# Side-chain replacements in a nanobody against a DUF192 domain

A surface made mostly of loops poses a double chemical problem: a binder must cover exposed nonpolar side chains while finding partners for the polar groups it removes from water. This site, on a DUF192 domain-containing protein from Actinomycetes, mixes aliphatic and aromatic residues with arginines, a glutamate and open backbone. All structures and changes in binding described here come from computation, not experiment.

Target sequence: MPTWPEGPAVLRTEHGDRLELRIATAFRTRSRGLLGLDAPPPGALLLTPASGIHTFGMRFPLDVAYLSRDLRVLAVHTVAPNRLGRPRLRARHVLEAGAGTFAPLGLVRGVRVAVEL

Starting nanobody: QVQLQESGGGLVQAGGSLRLSCAASGHTISTYIVGWFRQAPGKEREFVGAIFWSGGSTSYADSVKDRFTISRDNAKNTVYLEMNNLKPEDTAVYYCAADKVSGYEFNFNPPSSYWGQGTQVTVSS

Predicted complex (target, then binder):
């Protein structure tokens, strides 16, 4: 399974689109960074390792993509605040962004993404 | 550190009910997210439902929604899966798993999480 340093990166899709990315690992949690914000920051956050998220304490909805070990999209959902997201055992990474971010990038089940440092 | 033991499985007729228990030892799981998963022969293990550590918020797979209920008894360090209106397709080995949530992400894949050994549920028609 790929591992990355925490911090800034770029997400690239199979279609060539780019999105500003921040990488957060579970043992170095940055989970409270979105809590208390009135609006999502630009770009996406990659949580790794992860098989799900919750949105308790969030003030805005999120797009959530579940990624396989090899960065293939297993599922994509928009999740309202104050919900327990559905865990997915095949997911090894979770990608999240403000609601409405992933659809224009064509992030649907089966698409592969890449992380560029 | 945390050991999980499922119990309460068995044979039941379609339309019947069972309650499964997931008892934890070694450490309290009161601040853990706990999930129920199941695996039928020849199939991959699939999500059934999960309960959050506070407030009792739950999430369920579509196939069991409105038939299954998860609850938590922190005094007994135990999580329950109440299964009603059981169907033959609910036949599986049922597993519980627990992960200590750090922030808002969680991970049910080892070594991050703890798993029980499973309990068999068989629903006859």
């Amino acid at each position: 399974m790929p591992t990355w340093p925490e911090g800034p990166a770029v997400l690239r899709t199979e279609h060539g689109d780019r999105l500003e990315l921040r990488i957060a690992t579970a043992f170095r949690t940055r989970s409270r960074g979105l809590l208390g914000l009135d609006a999502p920051p630009p770009g996406a956050l990659l949580l790794t390792p992860a098989s799900g998220i919750h949105t308790f304490g969030m003030r805005f909805p999120l797009d959530v993509a579940y990624l396989s070990r090899d960065l293939r999209v297993l599922a994509v959902h928009t999740v309202a605040p104050n919900r327990l997201g559905r865990p997915r055992l095949r997911a090894r990474h979770v990608l999240e962004a403000g609601a409405g971010t992933f659809a224009p990038l064509g992030l649907v089940r089966g698409v592969r993404v890449a992380v560029e440092l | 550190q945390v050991q999980l033991q499922e119990s309460g499985g068995g044979l039941v007729q379609a339309g019947g009910s069972l309650r499964l228990s997931c008892a934890a030892s070694g450490h309290t799981i009161s601040t853990y997210i706990v999930g129920w998963f199941r695996q039928a022969p020849g199939k991959e293990r699939e999500f059934v439902g999960a309960i959050f550590w506070s407030g009792g918020s739950t999430s369920y797979a579509d196939s069991v929604k409105d038939r299954f209920t998860i609850s938590r008894d922190n005094a007994k360090n135990t999580v329950y899966l109440e299964m009603n209106n059981l169907k033959p397709e609910d036949t599986a080995v049922y597993y519980c798993a627990a992960d200590k949530v750090s922030g808002y992400e969680f991970n049910f894949n080892p070594p991050s999480s703890y798993w029980g050994q499973g309990t068999q549920v068989t629903v006859s028609s």

Numbering is sequential along each chain, rather than by an antibody convention. Initially, the nanobody's CDR3 runs along the target's P49–H54 segment, CDR2 meets target H54, F56 and L84, and the framework covers target R86, P87 and L89. Every replacement is made in the nanobody, and each trial is compared with the parent, the best design up to that point.

## F106->N/N107->Y

In CDR3, F106 makes backbone hydrogen bonds with target S51 and G52 and contacts I53, L84 and P87, while N107 rests against target P49 and A50. The variant ranks far lower and is set aside. It cannot be placed reliably on the target, so its contacts are unknown. Losing a phenyl ring from a nonpolar patch is a plausible cause, although the bulkier tyrosine could also contribute.

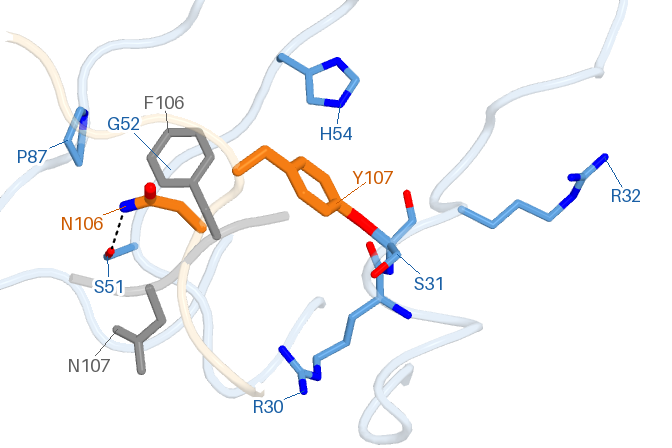
F106->N/N107->Y near target S51, G52, H54 and P87, with old side chains gray, new ones orange and target residues blue. The close-ups each come from a single predicted structure, whose polar contacts are dashed; the description keeps to bonds found in a majority of the models.

## Y104->S/N107->D

CDR3 residue Y104 touches target S31, L34, H54 and M58 and pairs with the H54 backbone; N107 adjoins target P49 and A50. The pair is computed to be favorable and becomes the parent. S104 keeps the backbone pairing and hydrogen-bonds to target E96. D107 retains the asparagine's contacts, while nanobody N109 loses a hydrogen bond to target R92. A compact hydroxyl may suit the carboxylate's surroundings better than a large ring, but either replacement could supply the gain.

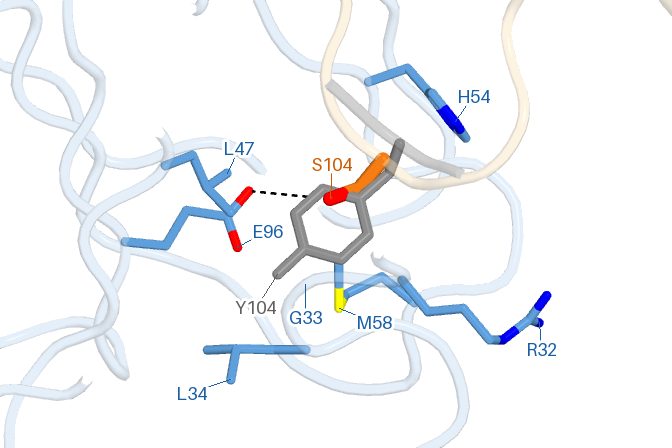
Y104->S with target L34, L47, H54, M58 and E96.

## E105->F/P111->S

Within CDR3, E105 lies against target L47 and A50, and P111 has no persistent target contact. Predicted binding is much weaker, and the parent stands. No dependable binding geometry emerges. The rigid ring may not fit, or removing proline may loosen the loop.

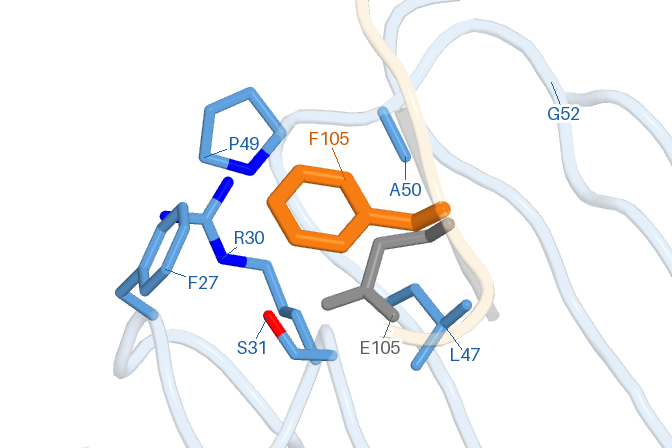
E105->F with target L47, P49, A50 and G52.

## D107->L/S112->D

D107 contacts target P49 and A50, whereas S112, later in CDR3, makes no lasting contact. These replacements are predicted to be strongly deleterious and are dropped. L107 additionally touches target S51, and D112 remains unengaged. Nanobody S59 gains a hydrogen bond to the target L84 backbone, but those from S104 to target E96 and from N109 to the target A91 backbone disappear. Either replacement may shift CDR3 away from its polar partners.

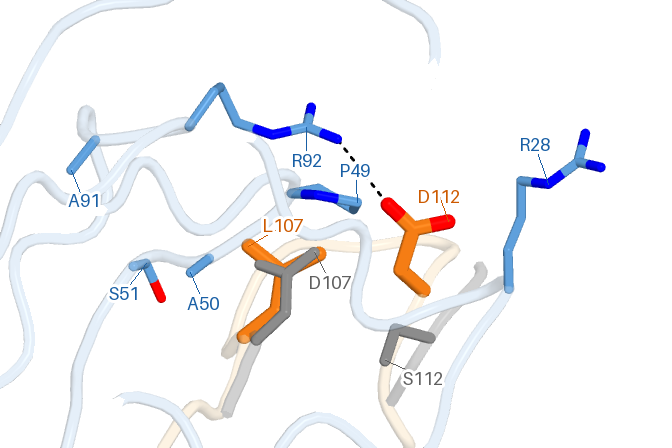
D107->L/S112->D with target P49, A50, S51, A91 and R92.

## G55->S/E105->T

G55 in CDR2 has no regular partner on the target, and E105 meets target L47 and A50. This design ranks higher and takes over as parent. S55 reaches target F56, and T105 preserves the glutamate's contacts. Nanobody K100 and S102 now touch target F27, and S102 hydrogen-bonds to the target S31 backbone, although framework W115 leaves target L89. A short, uncharged threonine may help CDR3 settle against the target's helix, but its effect cannot be separated from that of S55.

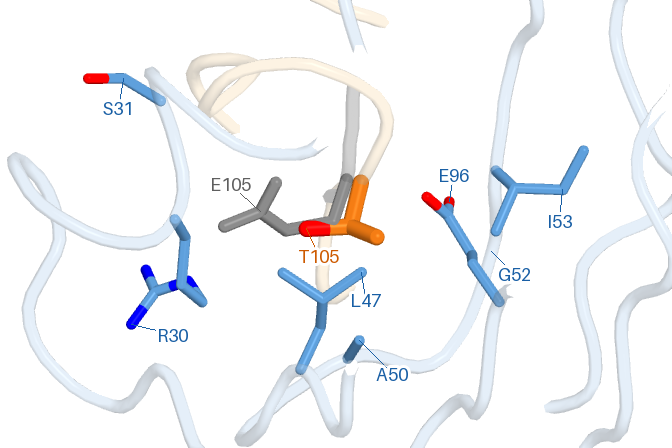
E105->T with target R30, S31, L47 and A50.

## I33->L/F52->M

I33 in CDR1 touches target L84, and F52 in CDR2 spans target H54, F56 and L84. The combination is computed to be highly unfavorable and is not retained. L33 still meets L84, but M52 no longer reaches F56. CDR3 gains contacts with target S31 and S51 while losing others, including the S104 bond to target E96. A flexible thioether may substitute poorly for a flat ring among aromatic neighbors, though leucine's different branching could matter too.

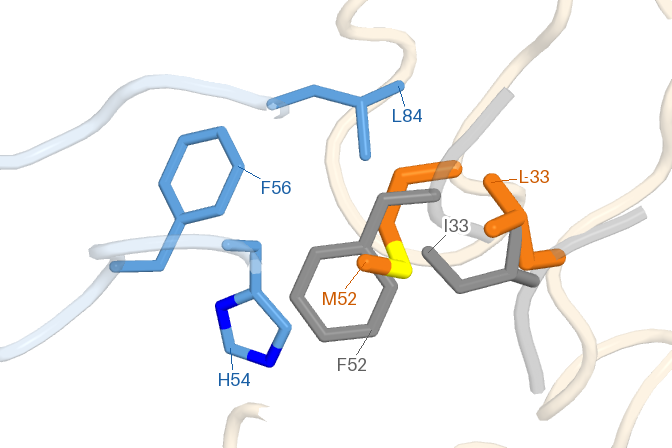
I33->L/F52->M with target H54, F56 and L84.

## F52->N/S104->R

F52 covers target H54, F56 and L84, while S104 hydrogen-bonds to target E96 and the H54 backbone. Predicted binding is far weaker, leaving the parent unchanged. N52 only grazes H54 and L84. R104 forms a salt bridge with E96 and reaches target S31, L35 and M58, but nanobody K100 and S102 lose interactions with target F27 and R30. The salt bridge apparently cannot offset the missing ring, the arginine's bulk, or both.

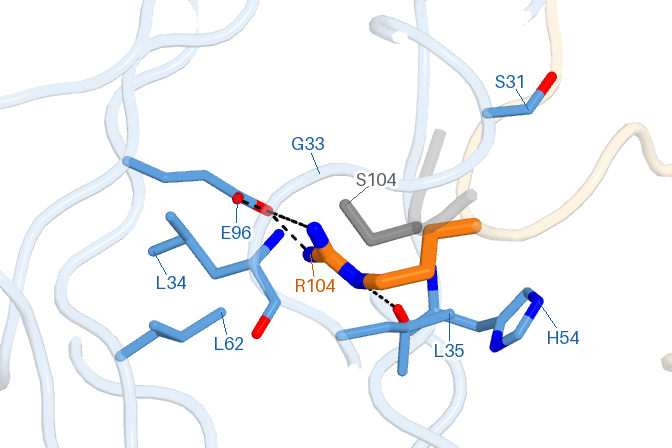
S104->R with target S31, L35, H54 and E96.

## G103->N

G103 in CDR3 hydrogen-bonds through its backbone to target H54. The asparagine variant ranks much lower and is discarded. N103 keeps that bond, hydrogen-bonds to target S31 and touches R32 and L35, while K100 and S102 again lose interactions with target F27 and R30. A side chain here probably displaces the neighboring loop, at a cost exceeding the value of its own contacts.

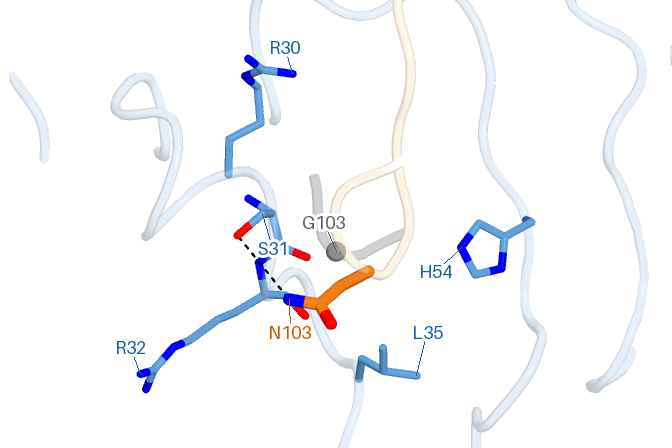
G103->N with target S31, R32, L35 and H54.

## I51->V

CDR2 residue I51 only brushes target L84. Shortening it is predicted to be neutral, so the parent is kept. V51 is equally peripheral, and W115 regains target L89. The deleted methyl group seems to contribute little.

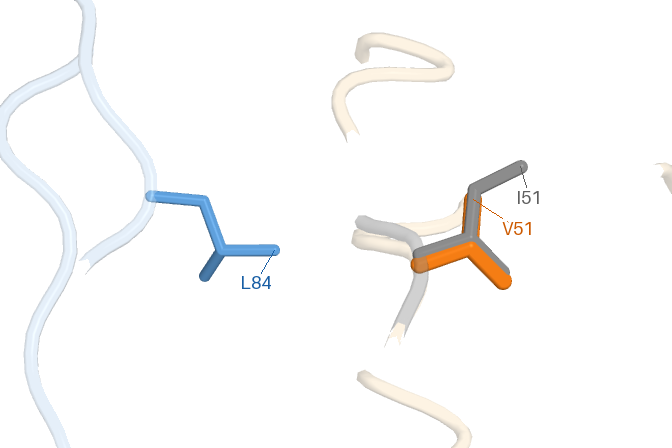
I51->V with target L84.

## I33->V

I33 sits against target L84 from CDR1. With valine, predicted binding is stronger, and this design becomes the parent. V33 maintains the contact, nanobody V101 now touches target H54, and W115 returns to target L89. Valine keeps isoleucine's β-branch with less volume, perhaps allowing the surrounding loops to seat more closely.

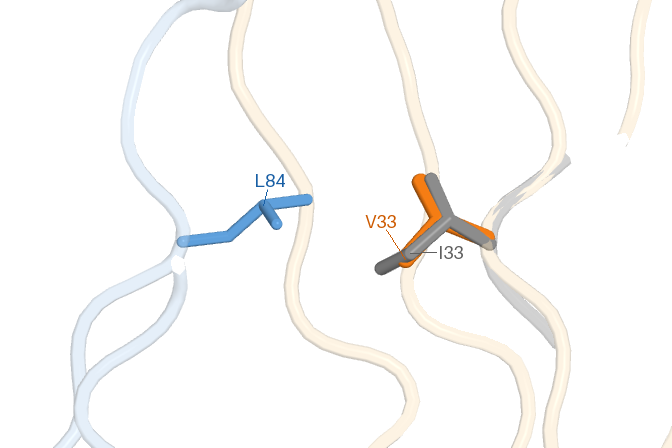
I33->V with target L84.

## S104->Y/D107->H

S104 bonds to target E96 and the H54 backbone. D107 touches target P49 and A50 and, in this parent, hydrogen-bonds to S51. The variant ranks far lower and is not carried forward. Y104 preserves the serine's bonds and makes extensive contacts, including target L35, L47 and M58; H107 bonds to S51 through its backbone. However, nanobody R45, K100 and V101 lose target L89, F27 and H54, respectively. Either larger side chain may gain local contact at the expense of the overall fit.

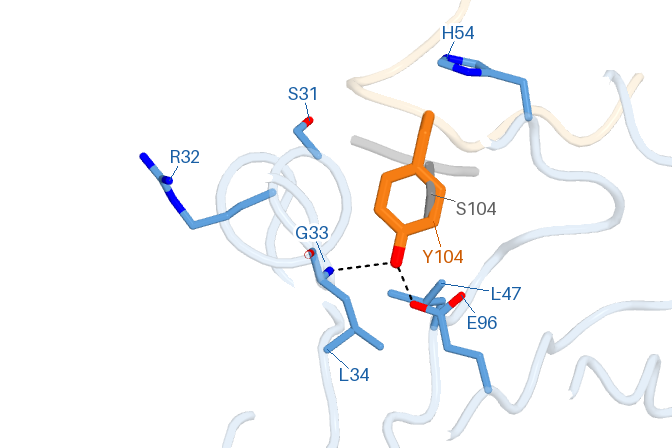
S104->Y with target L34, L47, H54 and E96.

## G103->E

G103 offers target H54 only a backbone hydrogen bond. Glutamate is computed to be unfavorable, and glycine stays. E103 retains the bond and forms a salt bridge with target R32, but K100 and V101 lose their contacts, and framework E44 loses its salt bridge to target R90. The penalty is milder than with asparagine, yet both results suggest that this position does best without a side chain.

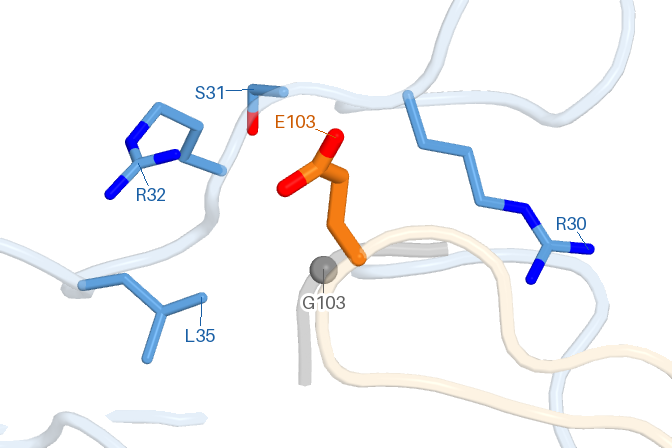
G103->E with target R30, S31, R32 and L35.

## S57->F

S57 in CDR2 borders target F56. The variant ranks about level with the parent and is not adopted. F57 extends to target N82 and R83 while still touching F56. These added contacts do not explain the unchanged result, though the ring may remain largely exposed.

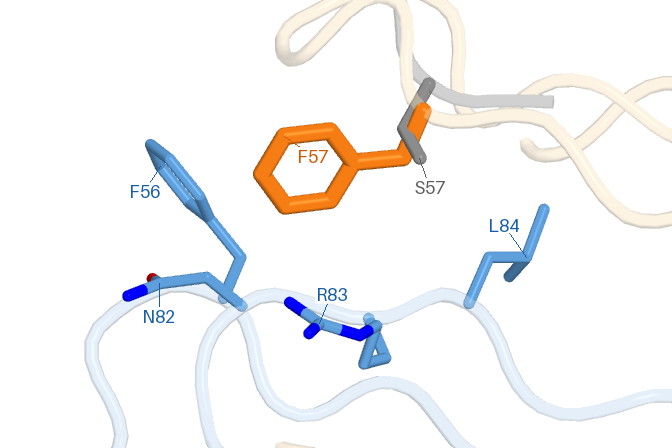
S57->F with target F56, N82, R83 and L84.

## S104->A

S104 pairs with the target H54 backbone and directs its hydroxyl to target E96. Alanine is predicted to be strongly deleterious, so serine remains. The backbone pairing survives, but the E96 bond vanishes, along with contacts from K100, V101 and S102 to target F27, H54 and R30. Because only the hydroxyl is removed, small size alone is evidently insufficient; the bond to E96 probably helps position the loop.

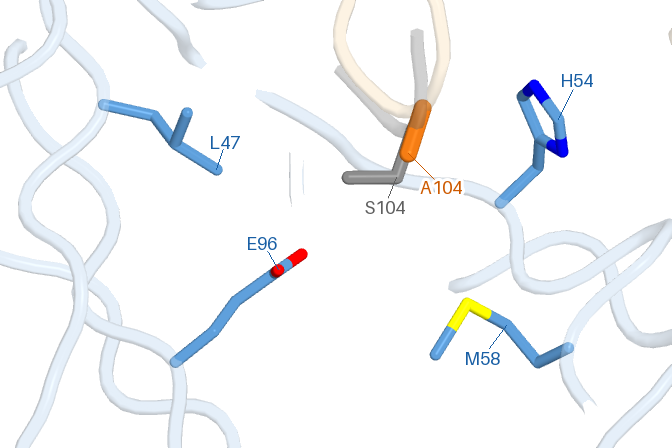
S104->A with target L47, H54, M58 and E96.

## I51->L/D107->H

I51 makes marginal contact with target L84, and D107 lies beside target P49 and A50 while bonding to S51. Predicted binding is much weaker, and the parent is retained. L51 stays marginal, and H107 loses the S51 bond. V33 and V101 lose their contacts, as does the N109 hydrogen bond to the target L89 backbone. Histidine appears in both this variant and an earlier poor one, which casts suspicion on it without isolating its effect.

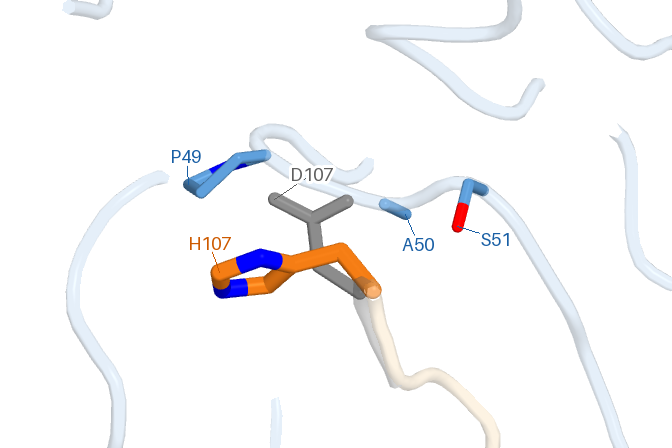
D107->H with target P49, A50 and S51.

## The resulting design and the demands of the site

The best design carries I33->V/G55->S/Y104->S/E105->T/N107->D. It ranks far higher than the starting nanobody, and its interface is modelled with confidence.

Final nanobody: QVQLQESGGGLVQAGGSLRLSCAASGHTISTYVVGWFRQAPGKEREFVGAIFWSSGSTSYADSVKDRFTISRDNAKNTVYLEMNNLKPEDTAVYYCAADKVSGSTFDFNPPSSYWGQGTQVTVSS

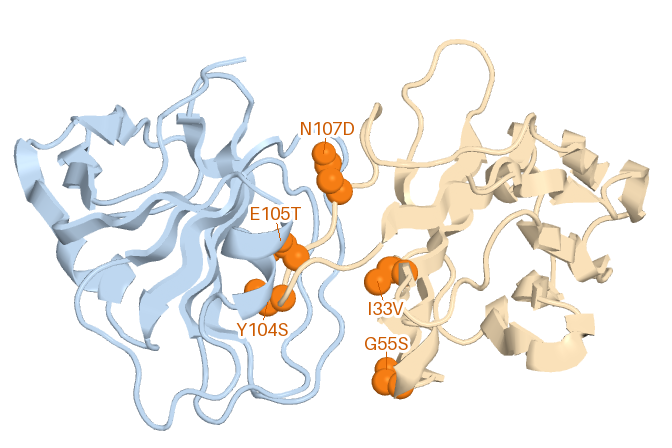
The final complex, with the target pale blue, the nanobody pale orange and side chains that differ from the start as orange spheres.

The predictions favor a compact CDR3 that hydrogen-bonds along target S51–H54 while nanobody residues 100–102 reach target F27, R30, S31 and H54. The clearest preferences come from single replacements: glycine at nanobody position 103, serine's hydroxyl at 104 facing target E96, and valine at 33 against target L84. Paired replacements more tentatively support threonine at 105, a short polar residue such as aspartate at 107, serine at 55, and phenylalanines at 52 and 106 over the target's nonpolar patches. Nanobody F108, N109 and the framework complete the interface around target P87–A91, but are not varied here.

Nanobody positions 51 and 57 tolerate valine and phenylalanine, respectively, without predicted gain. The predictions argue against a side chain at 103, removal of the hydroxyl at 104 and, less certainly, loss of either central phenylalanine or added bulk at 104, 105 and 107. On this surface, a new salt bridge or a broader local contact is not expected to help if it dislodges the rest of the loop.